Engineer: The target is a DUF6894 family protein from Acetobacteraceae, possibly just one domain of it.

Target sequence: MPRFFFDIDDGETQSTDEEGTELLDGEAASREATSVLPEIARNRRLGGNRRDLTCDVRNGGGQVIFTTSLSQVGRWLKQPLQEVS

Starting nanobody, numbered sequentially along the chain: QVQLVETGGGLVQTGGSLRLSCKASGRTDDIFAMGWFRQAPGKERDFVAKIRWASGRTTYADSVKGRFTISRDNASNMVYLLMNNLKPEDTAVYYCAAHQSFSFLSNSEKAVDYWGQGTQVTVSS

In silico complex, binder last:
């Protein structure tokens, strides 16, 4: 099976996939990339009011063949109660 | 820092069953996946099974599909490997593995961030 590489950028850290994953074809790789971004977004280590996640799929020749992104934006409409320090 | 502790290894007859357990402790908030690898004497560590922590999606090596089942308990930070219909070729040290990096899609041992100490599984004829 062909090998695909998933490069992920969470807005703070860029991760280059050096290992890759064997998948049936490019459509299978696109579905995998699309599924992984929500799983990363659920991880609480990604904080703040804005999350921009991007996954680029590279083939064995090094070409980016698919890109997908997930963005979440939060905004306070009233300031939460906080201890004044 | 994540610590992984395996239990459940031992000696079993061909066709038998064992259940391995792995407890994750320490800084576990950022675990993306957990799984199992195995290493027979003189061989490299081979992928066995992996479960994605948020979704519960599982991946198995072809050699164990239909015989092994990976499961998880998020509340207790436990991962289990139920091994049925064991064969002598399943004899190996089994290692619990955890992924805290974005390379958790990879089944390569190089993508693993934390390893357990290993537990021996021996399947006799």
């Amino acid at each position: 099976m062909p090998r695909f590489f998933f490069d992920i950028d969470d807005g703070e850290t860029q991760s280059t996939d050096e290992e890759g994953t064997e998948l049936l074809d490019g459509e299978a790789a696109s579905r995998e990339a699309t599924s992984v971004l929500p799983e990363i977004a659920r991880n609480r280590r990604l904080g703040g009011n804005r999350r921009d996640l991007t996954c680029d799929v590279r083939n064995g020749g090094g070409q980016v063949i698919f890109t997908t992104s997930l963005s979440q934006v939060g905004r306070w409409l009233k300031q939460p109660l906080q201890e004044v320090s | 820092q994540v610590q992984l502790v395996e239990t459940g290894g031992g000696l079993v007859q061909t066709g038998g069953s064992l259940r391995l357990s792995c407890k994750a402790s320490g800084r576990t908030d950022d675990i993306f996946a957990m799984g199992w690898f195995r290493q027979a004497p003189g061989k490299e560590r081979d992928f066995v099974a992996k479960i994605r922590w948020a979704s519960g999606r599982t991946t198995y090596a072809d050699s164990v599909k239909g015989r092994f089942t990976i499961s998880r308990d998020n509340a207790s930070n436990m991962v289990y490997l139920l091994m049925n219909n064991l064969k002598p070729e399943d004899t190996a040290v089994y290692y619990c593995a955890a992924h805290q990096s974005f390379s958790f899609l990879s089944n390569s041992e190089k993508a693993v961030d934390y390893w357990g100490q290993g537990t021996q599984v021996t399947v006799s004829s």

Analyst: All structures and outcomes here are computed rather than measured, with effects on binding read from models of the complex and how their interfaces score.

Engineer: What does D30Y/F32I/R52L/L105G do to the nanobody?

Analyst: It is far inferior by the score, with no reliable pose. Arg52 in CDR2 normally forms salt bridges with target Glu32 and Glu39, which leucine cannot do, and glycine removes the CDR3 side chain resting on target Phe6 and Val36. Either loss could matter, but four simultaneous replacements obscure the cause.

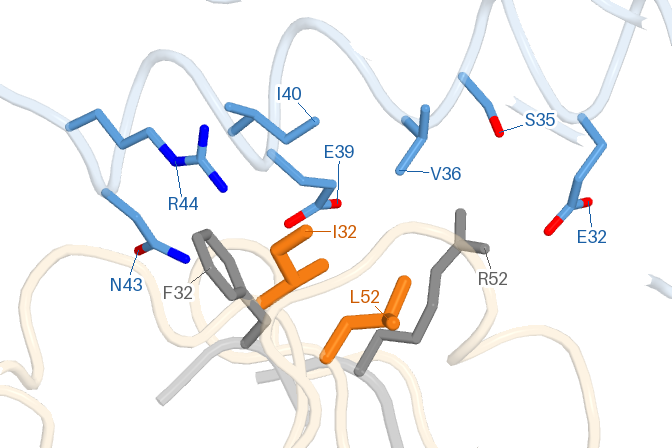
F32I and R52L near target Glu32, Glu39, Ile40 and Asn43, with old side chains gray, new ones orange and target residues blue. Each close-up shows one of several predicted models, with close polar atoms joined by dashes; the text counts only contacts that most of the models share.

Engineer: How about D29T/F32V/S106D/K110R?

Analyst: This mutant is predicted to destabilize the complex greatly, and its placement is uncertain. Valine offers less surface than Phe32, which lies against target Ile40 and Asn43, while Asp106 would bring negative charge near target Glu19. Both are plausible liabilities, neither examined alone.

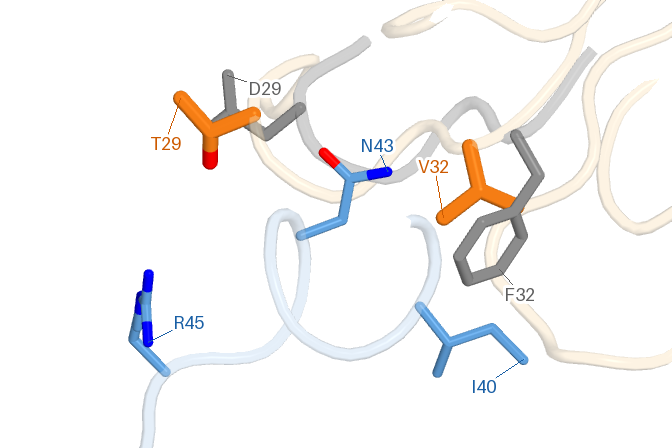
F32V and D29T with target Ile40, Asn43 and Arg45.

Engineer: And F104H/S108H, both in CDR3?

Analyst: Expect a large reduction in affinity; the model finds no convincing pose. Phe104 covers Val36 and Ile40 on the target's helix, a greasy patch probably ill suited to polar histidine. The other histidine may be too bulky where Ser108 hydrogen-bonds to target Glu19.

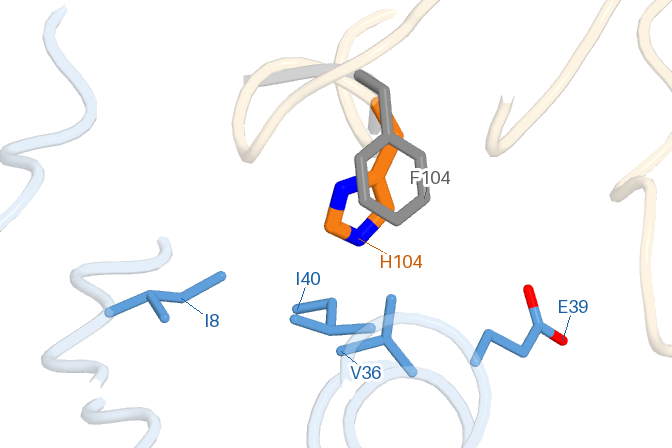
F104H with target Ile8, Val36, Glu39 and Ile40.

Engineer: What happens with D29E/D30N/A54M/S106E?

Analyst: It is inferior by the score and has no dependable pose. Binder Ala54 sits against target Glu39, while the other three positions only graze the target. Glu106 might be repelled by target Glu19, but that is an inference.

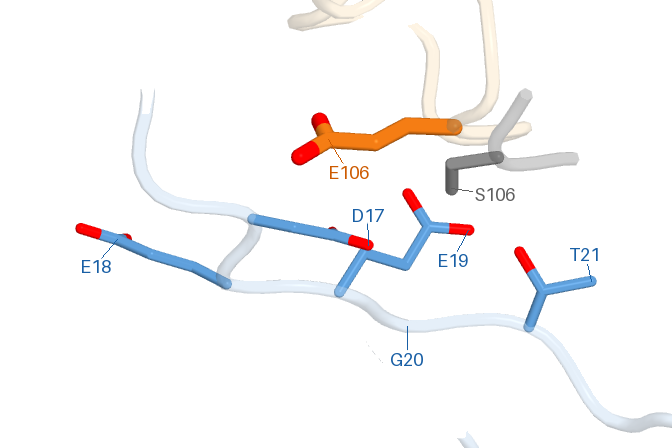
S106E beside the target stretch from Asp17 to Thr21.

Engineer: What about S108T alone?

Analyst: Predicted affinity is about unchanged. Threonine keeps a hydroxyl and the hydrogen bond to target Glu19, so the extra methyl seems tolerated. Binder Ser106 gains a bond to that glutamate and Lys110 loses contact with it. The baseline keeps serine.

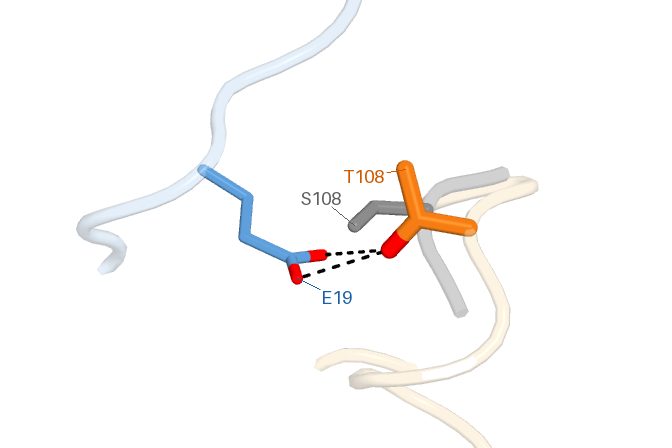
S108T next to target Glu19.

Engineer: Does D30G in CDR1 make a difference?

Analyst: It is level with the baseline by the score. Aspartate and glycine both merely brush target Asn43, suggesting that this side chain contributes little. The replacement is not kept.

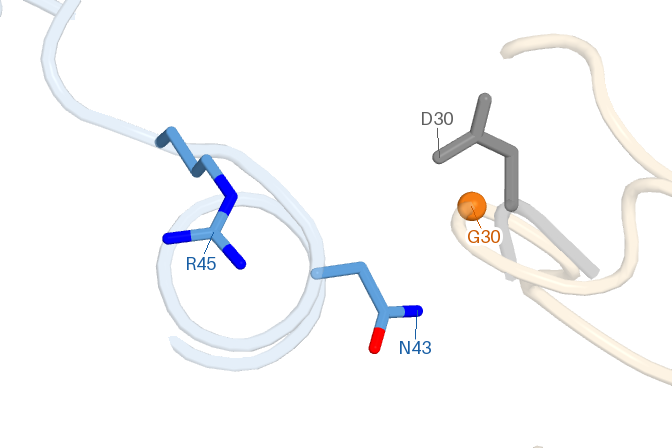
D30G with target Asn43 and Arg45.

Engineer: And its neighbor, I31D?

Analyst: That is expected to reduce affinity, and the pose becomes uncertain. Ile31 hardly reaches target Asn43, so its contacts don't explain the result. Perhaps it helps shape CDR1 in a way a charged residue cannot.

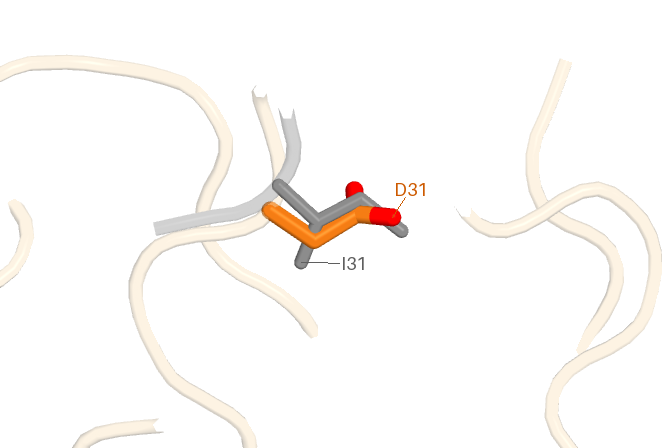
I31D, with no target residue close enough to be drawn.

Engineer: How does F32L/F102Y fare?

Analyst: It is far superior by the score and becomes the baseline. Tyr102 in CDR3 preserves phenylalanine's packing against target Ile8, Asp10, Ser15 and Ile40 and adds a hydrogen bond to Asp10. Leu32 trades target Ile40 for Arg44 while staying against Asn43, and the backbone of binder Gln100 now bonds to Arg44. A hydroxyl suits a site mixing greasy and acidic residues, though the credit belongs to the pair.

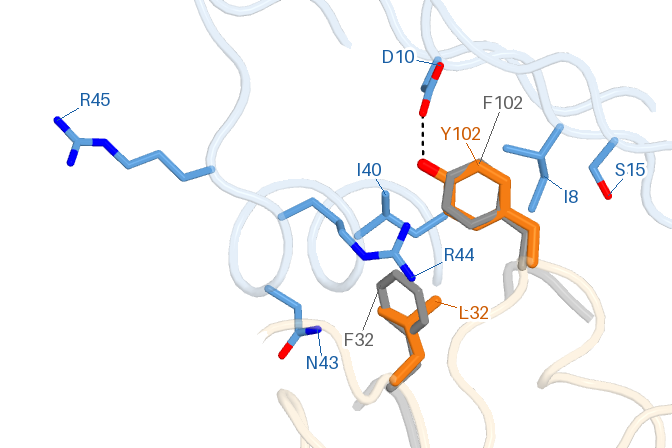
F102Y and F32L with target Ile8, Asp10, Ser15, Ile40, Asn43 and Arg44.

Engineer: From there, what does D30N/R57Y/Y102H/S108Y do?

Analyst: It is predicted to destabilize the complex severely, leaving no trustworthy pose. In the new baseline, Asp30 forms a salt bridge with target Arg44 and Arg57 bonds to target Ser35. This mutant removes both charges, shortens the ring at 102 and may crowd target Glu19 with Tyr108. Their effects can't be separated.

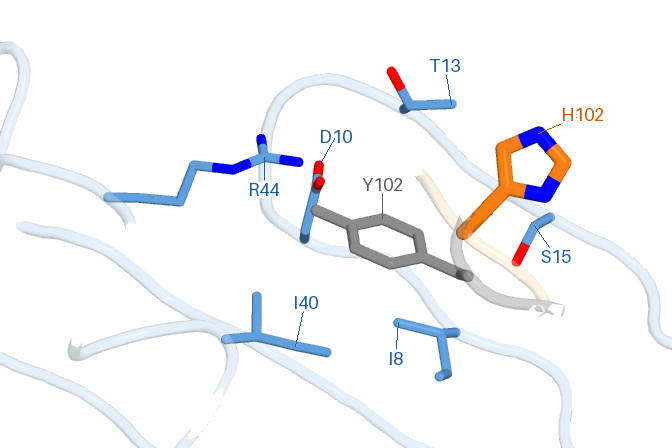
Y102H with target Ile8, Asp10, Ser15 and Ile40.

Engineer: What about L105R?

Analyst: The expected effect is reduced affinity. Arginine still lies against target Phe6, Glu32 and Val36, and even adds a salt bridge to Glu32. Meanwhile, binder Arg52 loses its bond to target Ser35, and Ser108 packs less against target Glu19. Placing a charge on that hydrophobic patch may cost more than the bridge returns.

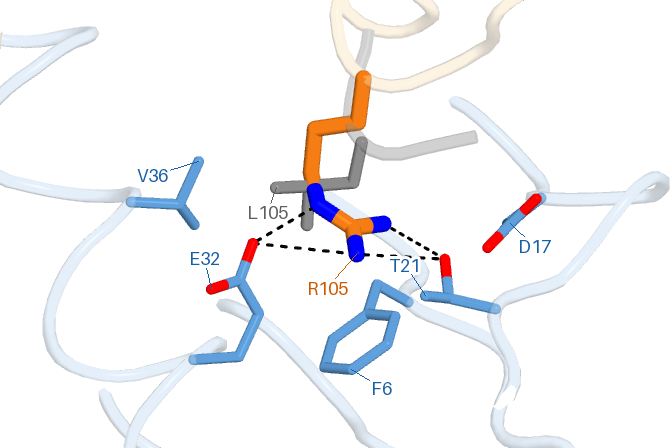
L105R with target Phe6, Thr21, Glu32 and Val36.

Engineer: And D30S?

Analyst: Predicted stability is essentially the same, so the baseline stands. Serine gives up the salt bridge to target Arg44 but retains the backbone hydrogen bond. As with glycine earlier, the acidic side chain looks dispensable.

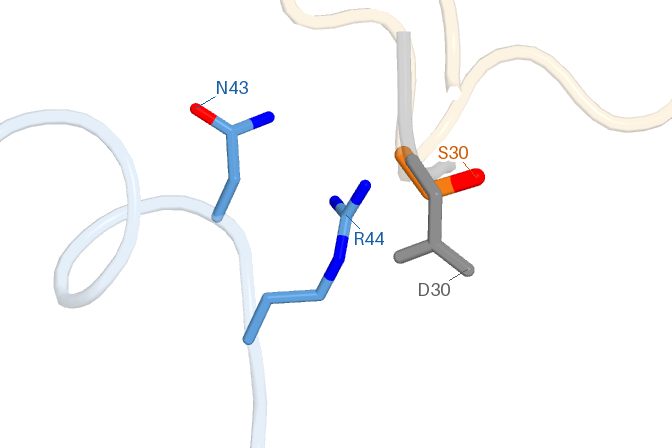
D30S with target Asn43 and Arg44.

Engineer: Where does R57T/S108G land?

Analyst: It is inferior by the score. Thr57 makes no lasting contact where arginine reached target Ser35. Gly108 bonds to target Glu19 through its backbone but lacks serine's packing, and binder Ala54 loses a backbone bond to target Arg42. The shorter residues probably leave the interface less well supported.

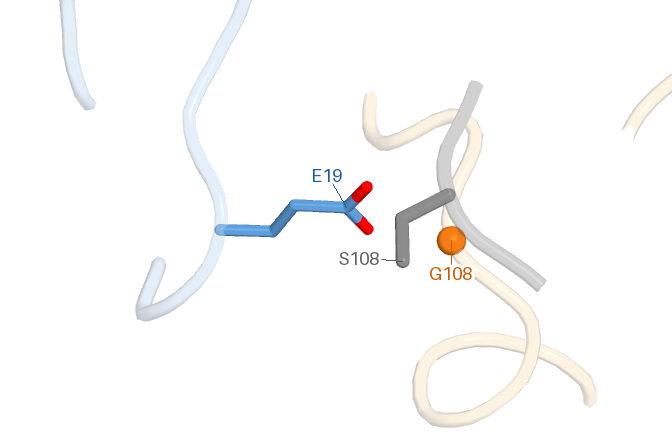
S108G beside target Glu19.

Engineer: What comes of D29Q/R52Y/S101Y/Y102I?

Analyst: A steep drop in affinity is expected, and no pose is credible. Tyr52 cannot replace arginine's salt bridges to target Glu32 and Glu39, and Ile102 has neither the ring nor the hydroxyl that reaches target Asp10. Those seem likelier causes than the changes at 29 and 101, which had little contact.

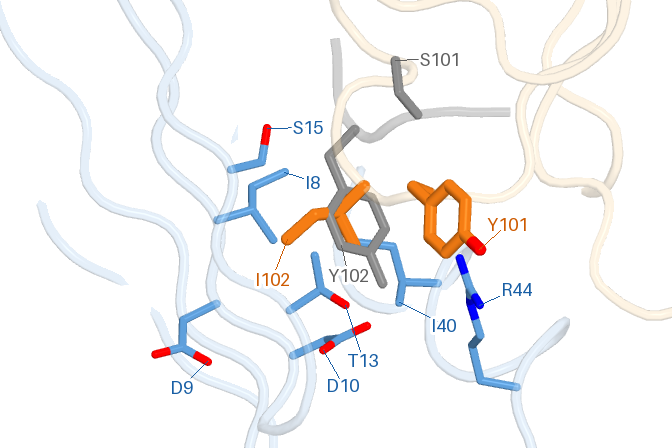
Y102I and S101Y with target Ile8, Asp10, Ser15, Ile40 and Arg44.

Engineer: How about I31V/Y102R?

Analyst: By the score, it is much inferior. Arg102 forms a salt bridge with target Asp10 and still touches Ile8, Ser15 and Ile40. However, two backbone bonds disappear: binder residue 31 to target Asn43, and binder Gln100 to target Arg44. A flexible, charged chain may seat the loops less well than a ring, though valine could share the blame.

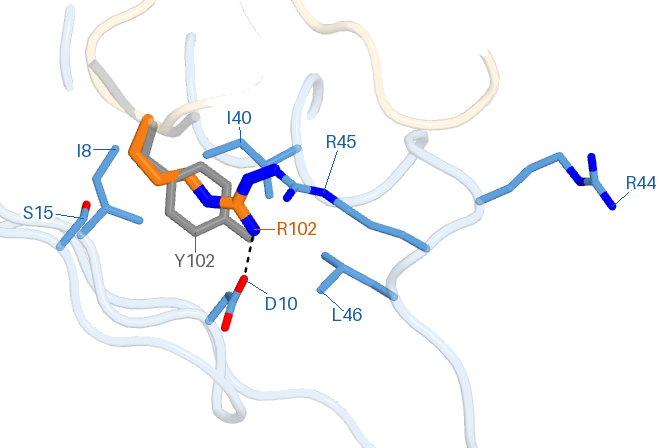
Y102R with target Ile8, Asp10, Ser15, Ile40 and Arg44.

Engineer: And R57P/L105V?

Analyst: The prediction is a destabilized complex. Val105 keeps leucine's contacts, but Pro57 loses the bond to target Ser35. CDR2 also rearranges around target Glu39, gaining backbone bonds while Arg52 loses its salt bridge there. That points toward proline disturbing the loop, without clearing valine.

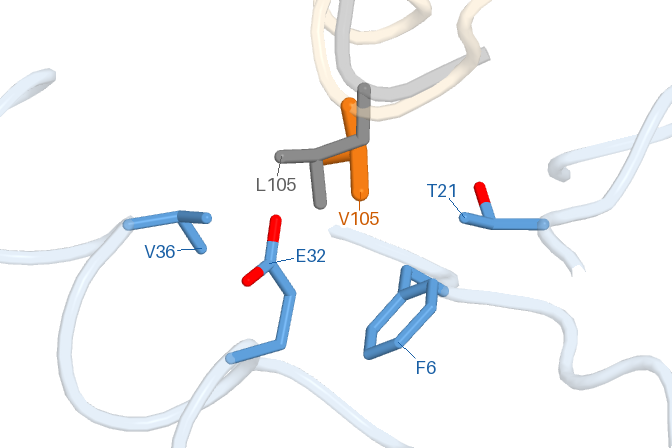
L105V with target Phe6, Thr21, Glu32 and Val36.

Engineer: What does A54E do in CDR2?

Analyst: It is expected to enhance affinity and is carried into the baseline. Alanine rests against target Glu39 and Arg42, bonding to the latter through its backbone. Glutamate keeps the packing, forms a salt bridge with Arg42 and hydrogen-bonds to target Asn43. Its reach and charge appear to suit this end of the helix, despite the nearby Glu39.

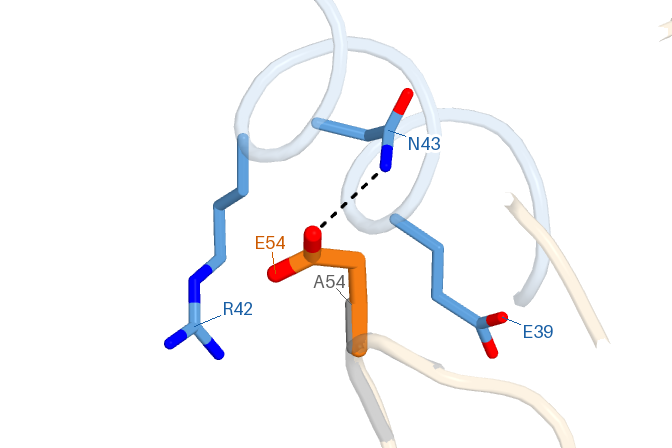
A54E with target Glu39, Arg42 and Asn43.

Engineer: What about F104S/S108W?

Analyst: That mutant is far inferior by the score, and the model cannot place it reliably. Serine would uncover target Val36 and Ile40, while tryptophan puts a large ring against target Glu19. As with the histidine pair, both positions change together, so either could be responsible.

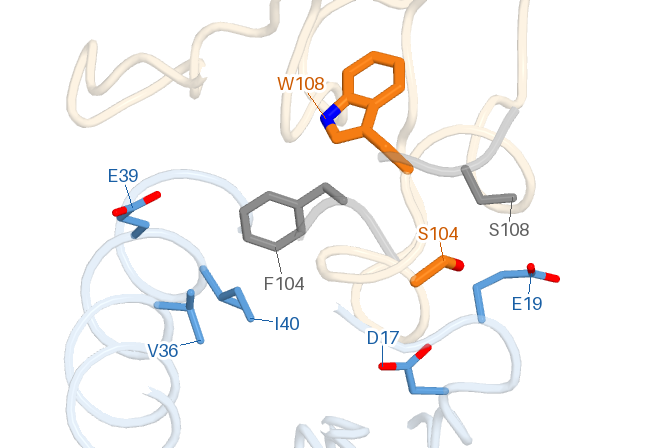
S108W and F104S laid onto the baseline's pose, with target Asp17, Glu19, Val36, Glu39 and Ile40.

Engineer: And E54S/Y102V/F104W/L105H?

Analyst: It is predicted to destabilize the complex sharply, with no settled pose. Ser54 cannot form the salt bridge to target Arg42, and the three CDR3 residues covering target Phe6, Ile8, Val36 and Ile40 all change size or polarity. Their fit is probably spoiled, though no single replacement is singled out.

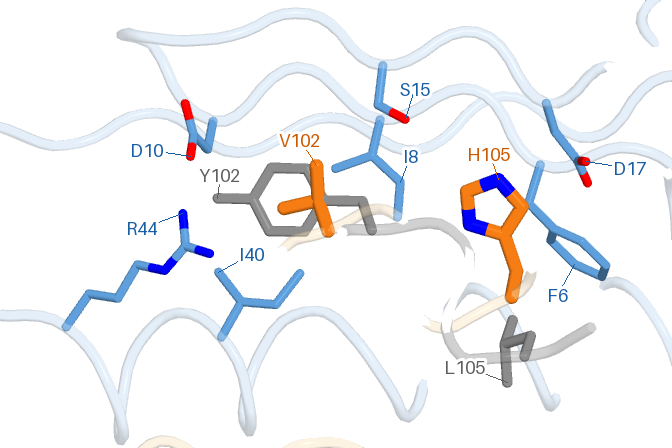
Y102V and L105H with target Phe6, Ile8, Asp10, Ser15 and Ile40.

Engineer: How does S55F/Q100N/S103H/S106T turn out?

Analyst: It is superior by the score and becomes the baseline. Phe55 exchanges serine's hydrogen bond to target Glu39 for broader packing across Pro38, Glu39 and Arg42. His103 bonds to target Ser15, where serine had no steady partner. Thr106 keeps a bond to the backbone of target Gly20 and adds packing on Glu19, while Asn100 retains the backbone bond to target Arg44. Binder Arg52 and Leu105 each lose a hydrogen bond, but the wider coverage plausibly outweighs that. The gain belongs to the set.

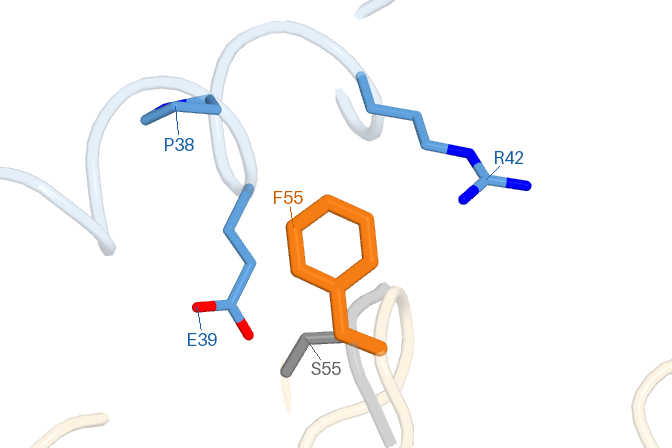
S55F with target Pro38, Glu39 and Arg42.

Engineer: Which design is best overall?

Analyst: That one, carrying F32L/A54E/S55F/Q100N/F102Y/S103H/S106T. It is far superior to the start by the score, and its interface is modelled with confidence.

Final sequence: QVQLVETGGGLVQTGGSLRLSCKASGRTDDILAMGWFRQAPGKERDFVAKIRWEFGRTTYADSVKGRFTISRDNASNMVYLLMNNLKPEDTAVYYCAAHNSYHFLTNSEKAVDYWGQGTQVTVSS

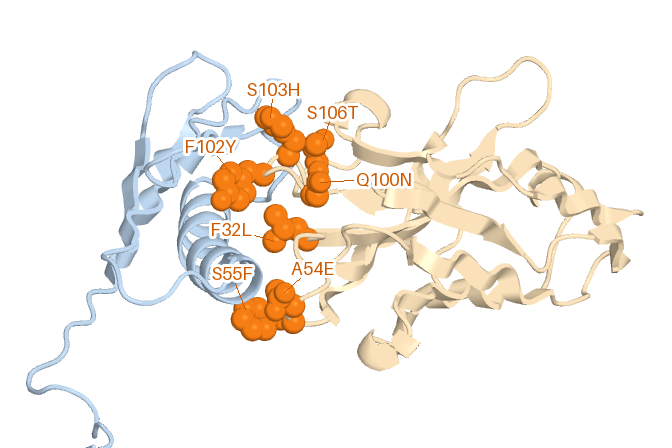
The whole final complex, with the target pale blue, the binder pale orange and side chains that differ from the start as orange spheres.

Engineer: So what does this target want from a binder?

Analyst: The predictions favor a hydrophobic CDR3 core with polar contacts around it. Binder Phe104 and Leu105 cover target Phe6, Val36 and Ile40, while Tyr102 packs against Ile8 and Ile40 and offers a hydroxyl to Asp10. Nearby, binder His103 meets target Ser15, and small hydroxyl-bearing residues at 106 and 108 suit the target's Glu19 and Gly20 loop.

In CDR2, they favor charges matched to the target's helix: Arg52 facing Glu32 and Glu39, Arg57 facing Glu32, and Glu54 facing Arg42, with Phe55 lying over Pro38. CDR1 holds target Asn43 and Arg44 through backbone bonds and Leu32 packing, and position 30 tolerates small neutral residues.

They disfavor aspartate at 31 and arginine at 105. On weaker evidence from combined replacements, they also argue against losing the rings at 102 and 104 or the CDR2 arginines, and against acids at 106 or bulky rings at 108. An added salt bridge is not enough by itself: it appears to help when the surrounding packing and hydrogen bonding hold up.